# Editing a nanobody against a YHS domain protein

The starting design is a 114-residue nanobody that sits mainly against the loops of its target, a YHS domain protein from Flavobacteriaceae. Every structure and binding outcome here comes from computation, not experiment.

Target sequence: MWMSFEFYGQQEAIYNEQNGFIAKGYDVVSYFEKKPEKGIFNFKVNYKGAHLMFSSQVHLELFNSDPEKYFPQYGGWCAYAMAVSGQKVHVNPKTYEIRDAKLYLFYNRYFDNTYSKWLNENPEKLGLQADKYWDQIKNSL

Starting design: QVQLVESGGGLVQAGGSLRLSCAASGSTSSIYLMGWYRQAPGKQRELVAAIFNDGSTNYADSVKGRFTLSRDNAKNTVYLQMNSLKPEDTAVYYCNVDGPREYWGQGTQVTVSS

Predicted structure:
């Protein structure tokens, strides 16, 4: 039986690590202060195989005390694309929403601002749709 | 993983036309959009045109009315028809694909002589 060694390189990652980090290296705690900041290499964490950076020791410690509170929804993939089609799409780390104490990230490029679409198309309903697609992705693992 | 093959660049006189193509292969079901950027010497890379999965398109203001982006879904290929070319369109044109991650082609040179 032919080994599909080449097919291992075609598997998509479950979490969105851009430049090797969740949220493209932005401090996920800083979003909850409504002041998203880039992390630095001094403050790194590996959480369930995902790599994160923080802008301070205090934020690193906050994350470690309750990681699920700060970890972005849908593995850090675009919430809008997840809602409408279950598709993993990378994000602009500056385009975000805190809603019901949860962090959502969005694609925003080529004059396609999916956060604007999310706001215009009922974020509560889209969130439920994205939750369903994300559960399907997690369960197929 | 997505592989991109670009073609169609070359030398043309001002007022002329060229047609660029970009064929995608590999994990093409993950593609969210396909498009073109260009970079002139000493300048930053700039958006030219993009076509999304829903068929909608966006164009840079500098090319509207002159460039047309189209897609052949059966071949996972986009075409950039460039009409009424100007010397300021001279650049390396890069095919770009977005999805879970970004992919770039190797680039194709377009040179427009005055």
């Amino acid at each position: 039986m032919w080994m599909s060694f080449e097919f291992y390189g075609q598997q998509e990652a479950i979490y969105n690590e851009q430049n090797g980090f969740i949220a493209k290296g932005y401090d996920v705690v800083s979003y909850f202060e409504k002041k998203p900041e880039k992390g630095i290499f001094n403050f790194k964490v590996n959480y369930k195989g995902a790599h994160l950076m923080f802008s301070s020791q205090v934020h690193l410690e906050l994350f470690n005390s309750d990681p699920e509170k700060y970890f972005p929804q849908y593995g850090g993939w675009c919430a809008y694309a997840m809602a409408v089609s279950g598709q993993k799409v990378h994000v602009n780390p500056k385009t975000y929403e805190i809603r019901d104490a949860k962090l959502y990230l969005f694609y925003n490029r080529y004059f396609d601002n999916t956060y604007s679409k999310w706001l215009n198309e009922n974020p509560e309903k889209l969130g439920l749709q994205a939750d369903k697609y994300w559960d399907q992705i997690k369960n197929s693992l | 993983q997505v592989q991109l093959v670009e073609s169609g660049g070359g030398l043309v006189q001002a007022g002329g036309s060229l047609r660029l193509s970009c064929a995608a292969s590999g994990s093409t079901s993950s593609i969210y959009l396909m498009g073109w950027y260009r970079q002139a010497p000493g300048k930053q890379r700039e958006l030219v045109a993009a076509i999304f999965n829903d068929g909608s398109t966006n164009y840079a203001d500098s090319v509207k009315g002159r460039f047309t982006l189209s897609r052949d879904n059966a071949k996972n290929t986009v075409y950039l028809q460039m009409n009424s070319l100007k010397p300021e369109d001279t650049a390396v044109y890069y095919c770009n694909v977005d999805g879970p991650r970004e992919y770039w082609g190797q680039g194709t040179q377009v040179t427009v002589s005055s």

Numbering runs sequentially along each chain, without an antibody scheme. The binder's CDR1 loop reaches target Gln87 and Asp112, while CDR2 and nearby framework residues cover target Tyr110 and Phe111. CDR3 pairs its backbone with target His90 and forms salt bridges with target Arg109. All edits are to the binder.

## p.Ile31Leu, p.Ala50Gly, p.Asn53Asp, p.Gly99Ala

Q: Is predicted binding gained or reduced with these edits?

A: Greatly reduced. The candidate has no reliable pose, so contacts cannot explain why. Originally, binder Ile31 hydrogen-bonds through its backbone to target Gln87, and Gly99 to target His90. Even alanine's methyl group might crowd that close backbone pairing.

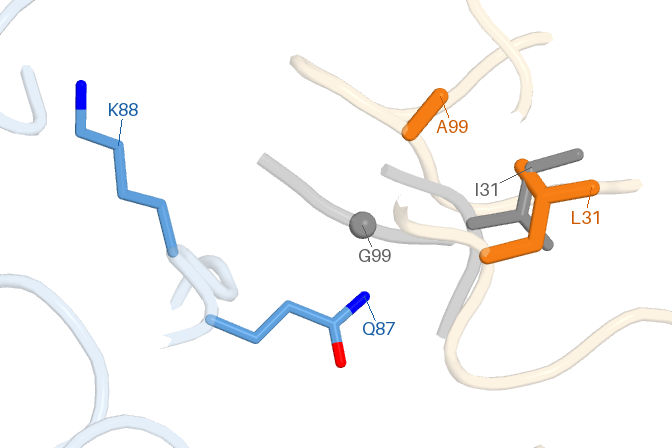
p.Gly99Ala and p.Ile31Leu overlaid on the earlier pose near target Gln87 and Lys88, with old side chains gray, new ones orange and target residues blue. Dashes in these pictures mark polar contacts in a single prediction; only those that persist from model to model count as bonds in the text.

## p.Asn58Arg, p.Asp98Ser, p.Arg101Glu

Q: Is this candidate predicted to bind the target better?

A: No, far worse, with no dependable pose. Serine cannot reproduce binder Asp98's salt bridge with target Arg109, a plausible cost. Binder Asn58, which hydrogen-bonds to target Tyr110's backbone, is replaced too.

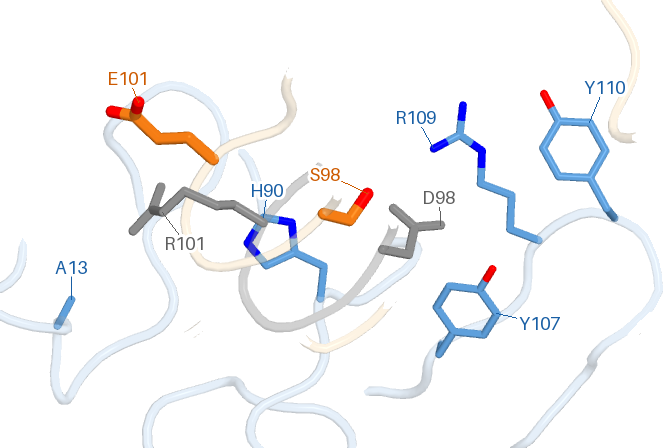
p.Asp98Ser and p.Arg101Glu near target His90, Tyr107 and Arg109.

## p.Ser27Asp, p.Leu33Glu, p.Gly99Arg, p.Arg101Lys

Q: Are these edits a predicted upgrade?

A: No, a large downgrade, and the pose is uncertain. Binder Leu33 rests against target Tyr107 and Tyr110, where burying glutamate's charge may be costly. Arginine also adds bulk at Gly99's backbone pairing.

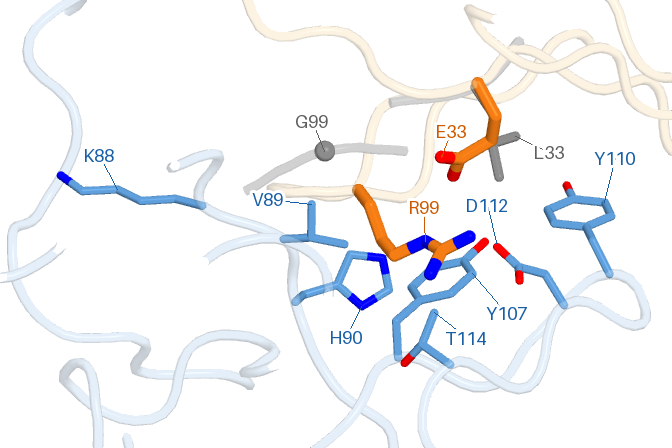
p.Gly99Arg and p.Leu33Glu overlaid on the earlier pose near target His90, Tyr107 and Tyr110.

## p.Ser30Ala, p.Tyr32Gln, p.Asn58Gln, p.Gly99Asn

Q: Would you expect tighter or looser binding than with the best design so far?

A: Much looser, in the prediction, with no trustworthy pose. Binder Tyr32 lies against target Val89 and Tyr107 and hydrogen-bonds to target Asp112. Glutamine can hydrogen-bond but lacks the ring, and Gly99 is again replaced.

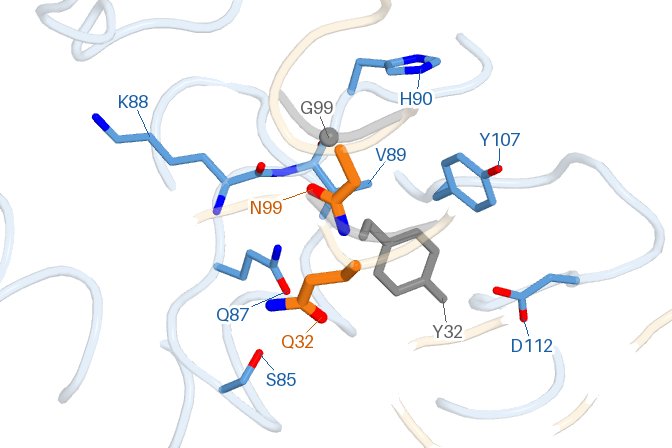
p.Tyr32Gln and p.Gly99Asn overlaid on the earlier pose near target Val89, His90 and Asp112.

## p.Ser29Val, p.Ile31Ser, p.Leu33Ile

Q: Do these edits raise or reduce predicted binding?

A: They reduce it sharply. Binder Ile31, beside target Gln87, loses its hydrophobic side chain, while isoleucine moves the branch point at position 33, beside target Tyr107. Either could reshape CDR1, but without a credible pose the cause stays open.

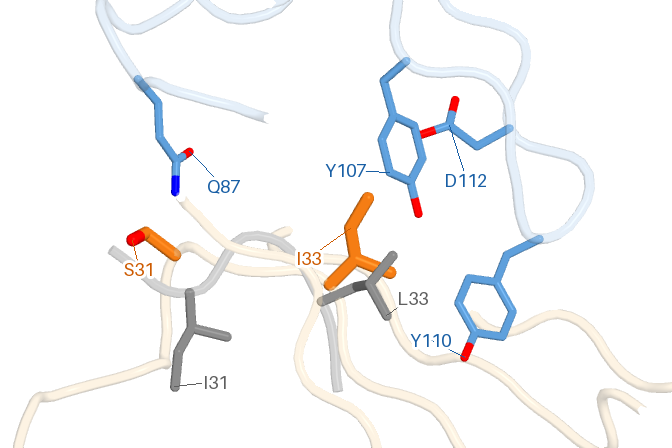
p.Leu33Ile and p.Ile31Ser overlaid on the earlier pose near target Gln87, Tyr107 and Tyr110.

## p.Ser27Gly, p.Asp98Glu, p.Pro100Ala

Q: Does the binder bind better in the prediction with these edits?

A: Yes, better, and this becomes the best design so far. In a shifted pose, the longer Glu98 keeps the salt bridge with target Arg109. Binder Ala100 still touches target Trp77, reaches target Glu12 and gains a backbone hydrogen bond with target Lys88, plausibly because alanine has the amide hydrogen that proline lacks. Gly27 makes no lasting contact.

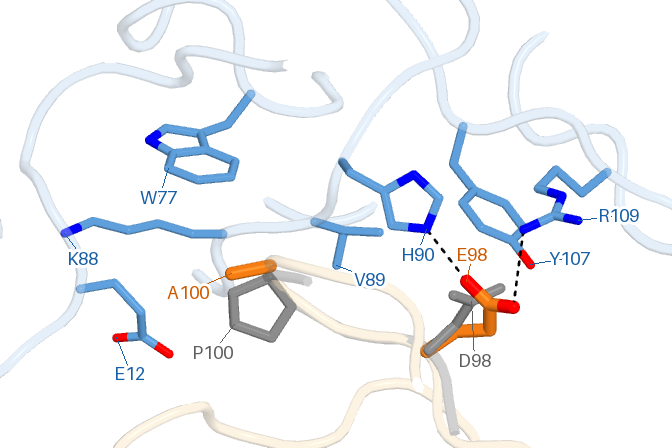
p.Asp98Glu and p.Pro100Ala near target Trp77, Lys88 and Arg109.

## p.Gly27Ser, p.Ser30Arg, p.Phe52Leu, p.Asn58Tyr

Q: Is this combination a predicted upgrade?

A: Yes, an upgrade, and all four edits carry forward. The pose shifts, and binder Arg30 hydrogen-bonds to the side chain and backbone of target Ser85, which the shorter serine does not reach. Leu52 and Tyr58 preserve their predecessors' packing against target Phe111. Arginine's reach may help, though no edit is tested alone.

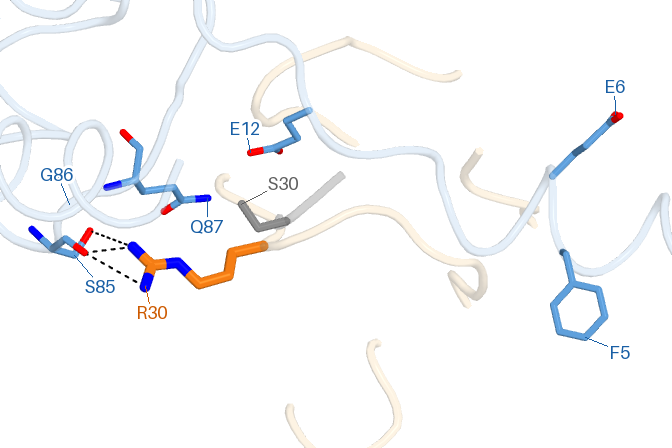
p.Ser30Arg near target Ser85, Gly86 and Gln87.

## p.Arg30Ser, p.Glu98Ser, p.Ala100Pro

Q: Is this candidate modelled to bind more tightly or more loosely?

A: Far more loosely. Binder Ser30 gives up target Ser85, Ser98 loses the salt bridge with target Arg109, and Pro100 loses the backbone bond with target Lys88. Each loss may contribute.

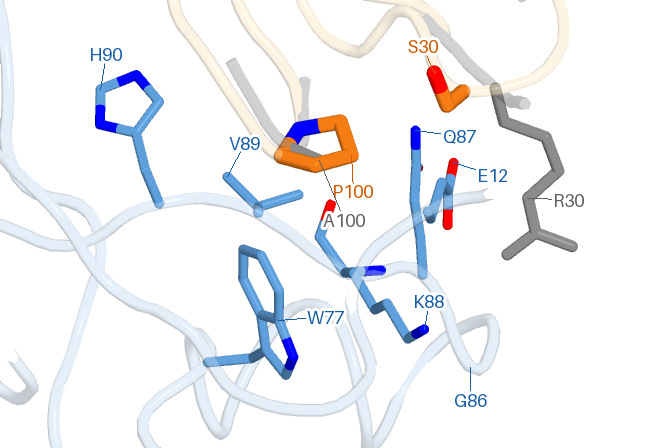
p.Ala100Pro and p.Arg30Ser near target Trp77, Gln87 and Lys88.

## p.Leu33Ala, p.Asp54Glu

Q: Is computed binding gained or reduced here?

A: Gained, making this the best design so far. Binder Ala33 touches target Phe111 as leucine does, and Glu54 only grazes target Lys117. As the pose shifts, binder Tyr32 gains packing with target Gln87, and Tyr58 with target Tyr110, though other contacts go. The smaller alanine may permit this resettling.

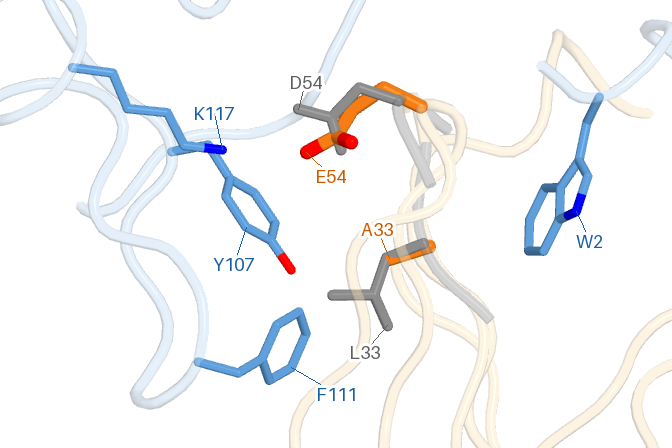
p.Leu33Ala and p.Asp54Glu near target Phe111 and Lys117.

## p.Arg30Trp, p.Ala100Gly

Q: Is binding predicted to be better with this pair?

A: No, much worse. Binder Trp30 keeps the backbone bond to target Gln87 but loses target Ser85. Gly100 retains its backbone bond with target Lys88 yet no longer rests against target Glu12 and Trp77, suggesting that alanine's methyl group is useful.

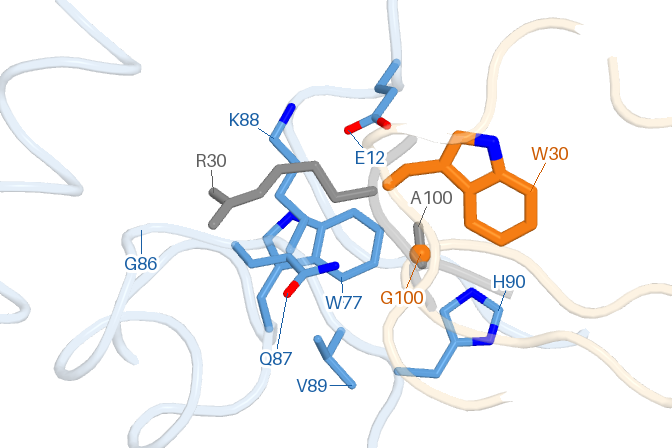
p.Ala100Gly and p.Arg30Trp near target Glu12, Trp77 and Gln87.

## p.Ile31Phe, p.Tyr32Trp, p.Leu52Asn

Q: Do these edits amount to a computed upgrade?

A: No, a downgrade. Binder Trp32 spreads onto target Tyr80, Ala81 and Val84 and still hydrogen-bonds to target Asp112. However, Phe31 loses isoleucine's contact with target Trp2, and polar Asn52 loses leucine's with target Asp112. The larger ring may gain surface at its neighbours' expense.

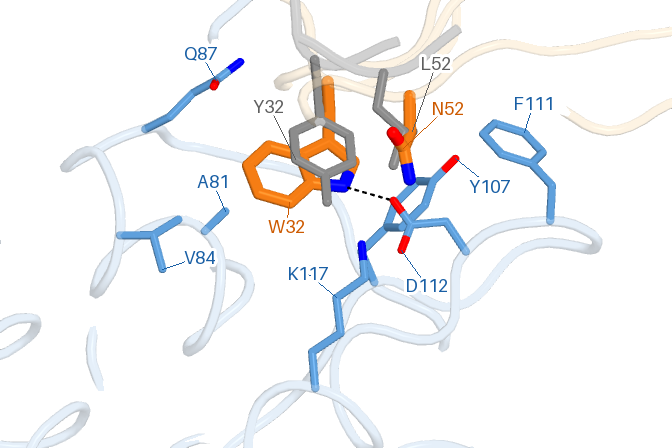
p.Tyr32Trp and p.Leu52Asn near target Val84, Phe111 and Asp112.

## p.Arg30Val, p.Ala50Gln

Q: Does the prediction have this candidate binding more tightly or more loosely?

A: More loosely, unfortunately. Binder Val30 cannot hydrogen-bond through its side chain and loses target Ser85. Gln50 merely brushes target Phe111, where alanine fits snugly, so a longer polar group may suit that ring poorly.

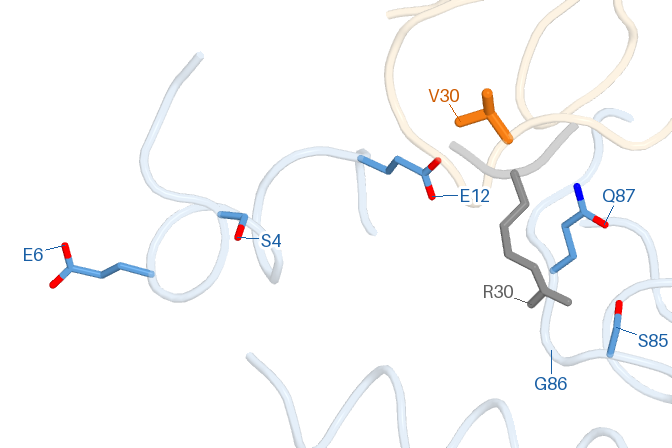
p.Arg30Val near target Ser85, Gly86 and Gln87.

## p.Ser27Arg, p.Arg30Lys, p.Leu52Pro, p.Gly99Arg

Q: Is binding expected to be gained or reduced?

A: Heavily reduced. Binder Lys30 keeps the charge but loses target Ser85, hinting that arginine's hydrogen-bonding geometry matters. Arg99 loses the backbone pairing with target His90, Arg27 leaves target Phe7 and Gln10, and Pro52 slips off target Phe111.

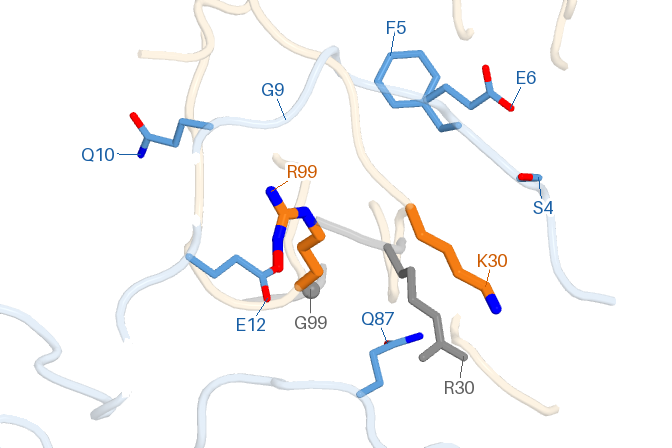
p.Arg30Lys and p.Gly99Arg near target Gln10, Glu12 and Gln87.

## p.Ser27Asp, p.Arg30Ser, p.Ile31Val, p.Glu98Asp

Q: Do these edits give better modelled binding?

A: No, far worse. Binder Asp27 sits near target Glu12, where like charges may repel. Ser30 loses target Ser85, and Val31 loses target Trp2. Asp98 keeps the salt bridge with target Arg109, so it seems a less likely cause.

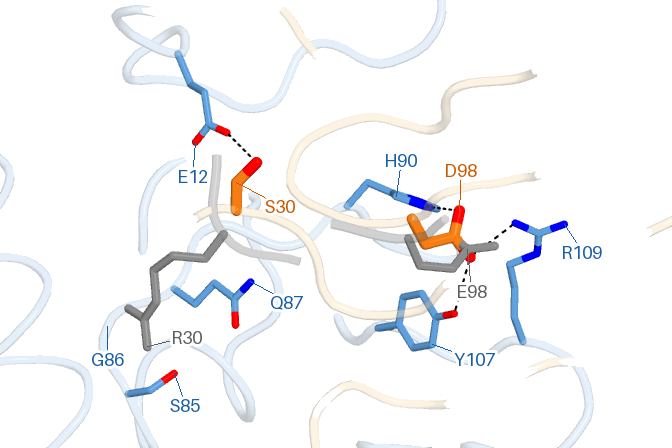
p.Glu98Asp and p.Arg30Ser near target Glu12, Gln87 and Arg109.

## p.Arg30Ser, p.Tyr58Asn, p.Glu98Ser, p.Ala100Arg

Q: Is this candidate an upgrade in the prediction?

A: No, a steep downgrade. Binder Arg100 gains a salt bridge with target Glu12 but loses the backbone bond with target Lys88. Ser98 gives up target Arg109, and Ser30 target Ser85. The new charge pair apparently cannot offset these losses.

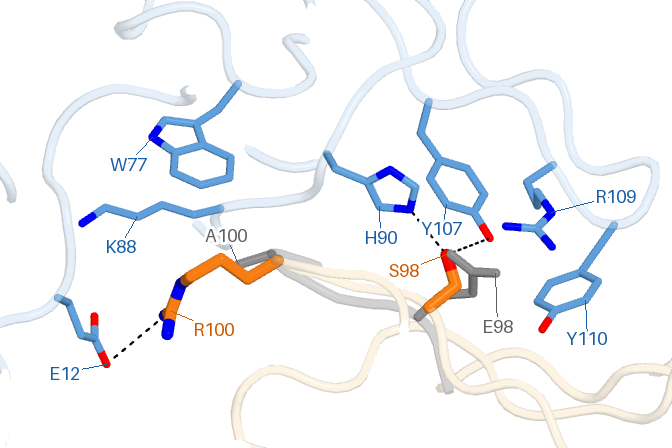
p.Ala100Arg and p.Glu98Ser near target Glu12, Lys88 and Arg109.

## p.Ser27Pro, p.Arg30Val, p.Gly99Ile

Q: Is predicted binding tighter or looser than for the best design so far?

A: Much looser, and no convincing pose emerges. The edits remove the binder side chains that hydrogen-bond to target Gln10 and Ser85, and branched isoleucine may obstruct the backbone pairing with target His90.

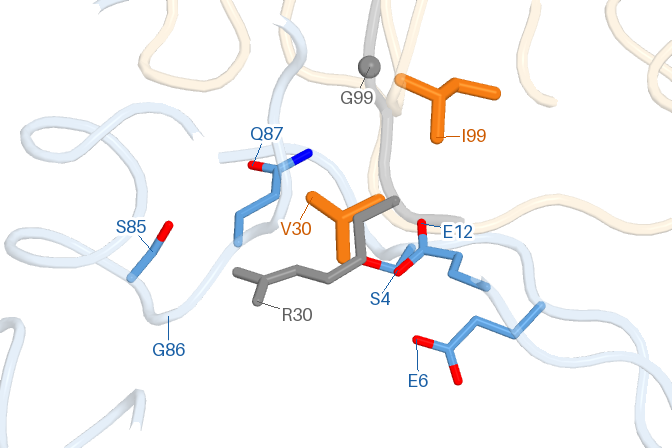
p.Arg30Val and p.Gly99Ile overlaid on the earlier pose, with target Glu12, Ser85 and Gln87.

## The overall best design

The best design carries p.Ser30Arg, p.Leu33Ala, p.Phe52Leu, p.Asp54Glu, p.Asn58Tyr, p.Asp98Glu and p.Pro100Ala, with Ser27 restored. Its predicted binding is far better than the starting design's, and its modelled interface is confident.

Final design: QVQLVESGGGLVQAGGSLRLSCAASGSTSRIYAMGWYRQAPGKQRELVAAILNEGSTYYADSVKGRFTLSRDNAKNTVYLQMNSLKPEDTAVYYCNVEGAREYWGQGTQVTVSS

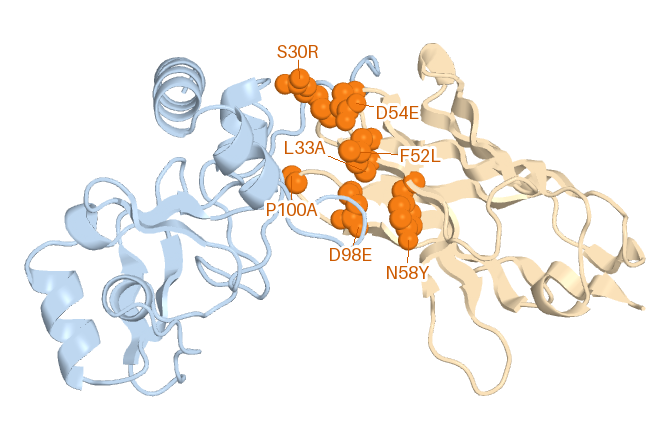
The final complex, with the target pale blue, the binder pale orange and side chains that differ from the start as orange spheres.

## What this target wants

These preferences are inferred from edits made in groups. In the binder's CDR3, the predictions favor an acid at 98 facing target Arg109, glycine at 99 pairing with target His90, and alanine at 100, which offers a backbone amide to target Lys88 and a methyl group to target Trp77.

In CDR1, they favor Ser27 by target Gln10, Arg30 reaching target Ser85, Ile31 against target Trp2, and Tyr32 spanning target Val89, Tyr107 and Asp112. Around target Phe111, they favor compact nonpolar side chains at binder positions 33, 50 and 52, with tyrosine at 58.

The predictions argue against any side chain at binder position 99, losing the acid at 98, replacing Arg30, or placing a negative charge at 27, near target Glu12.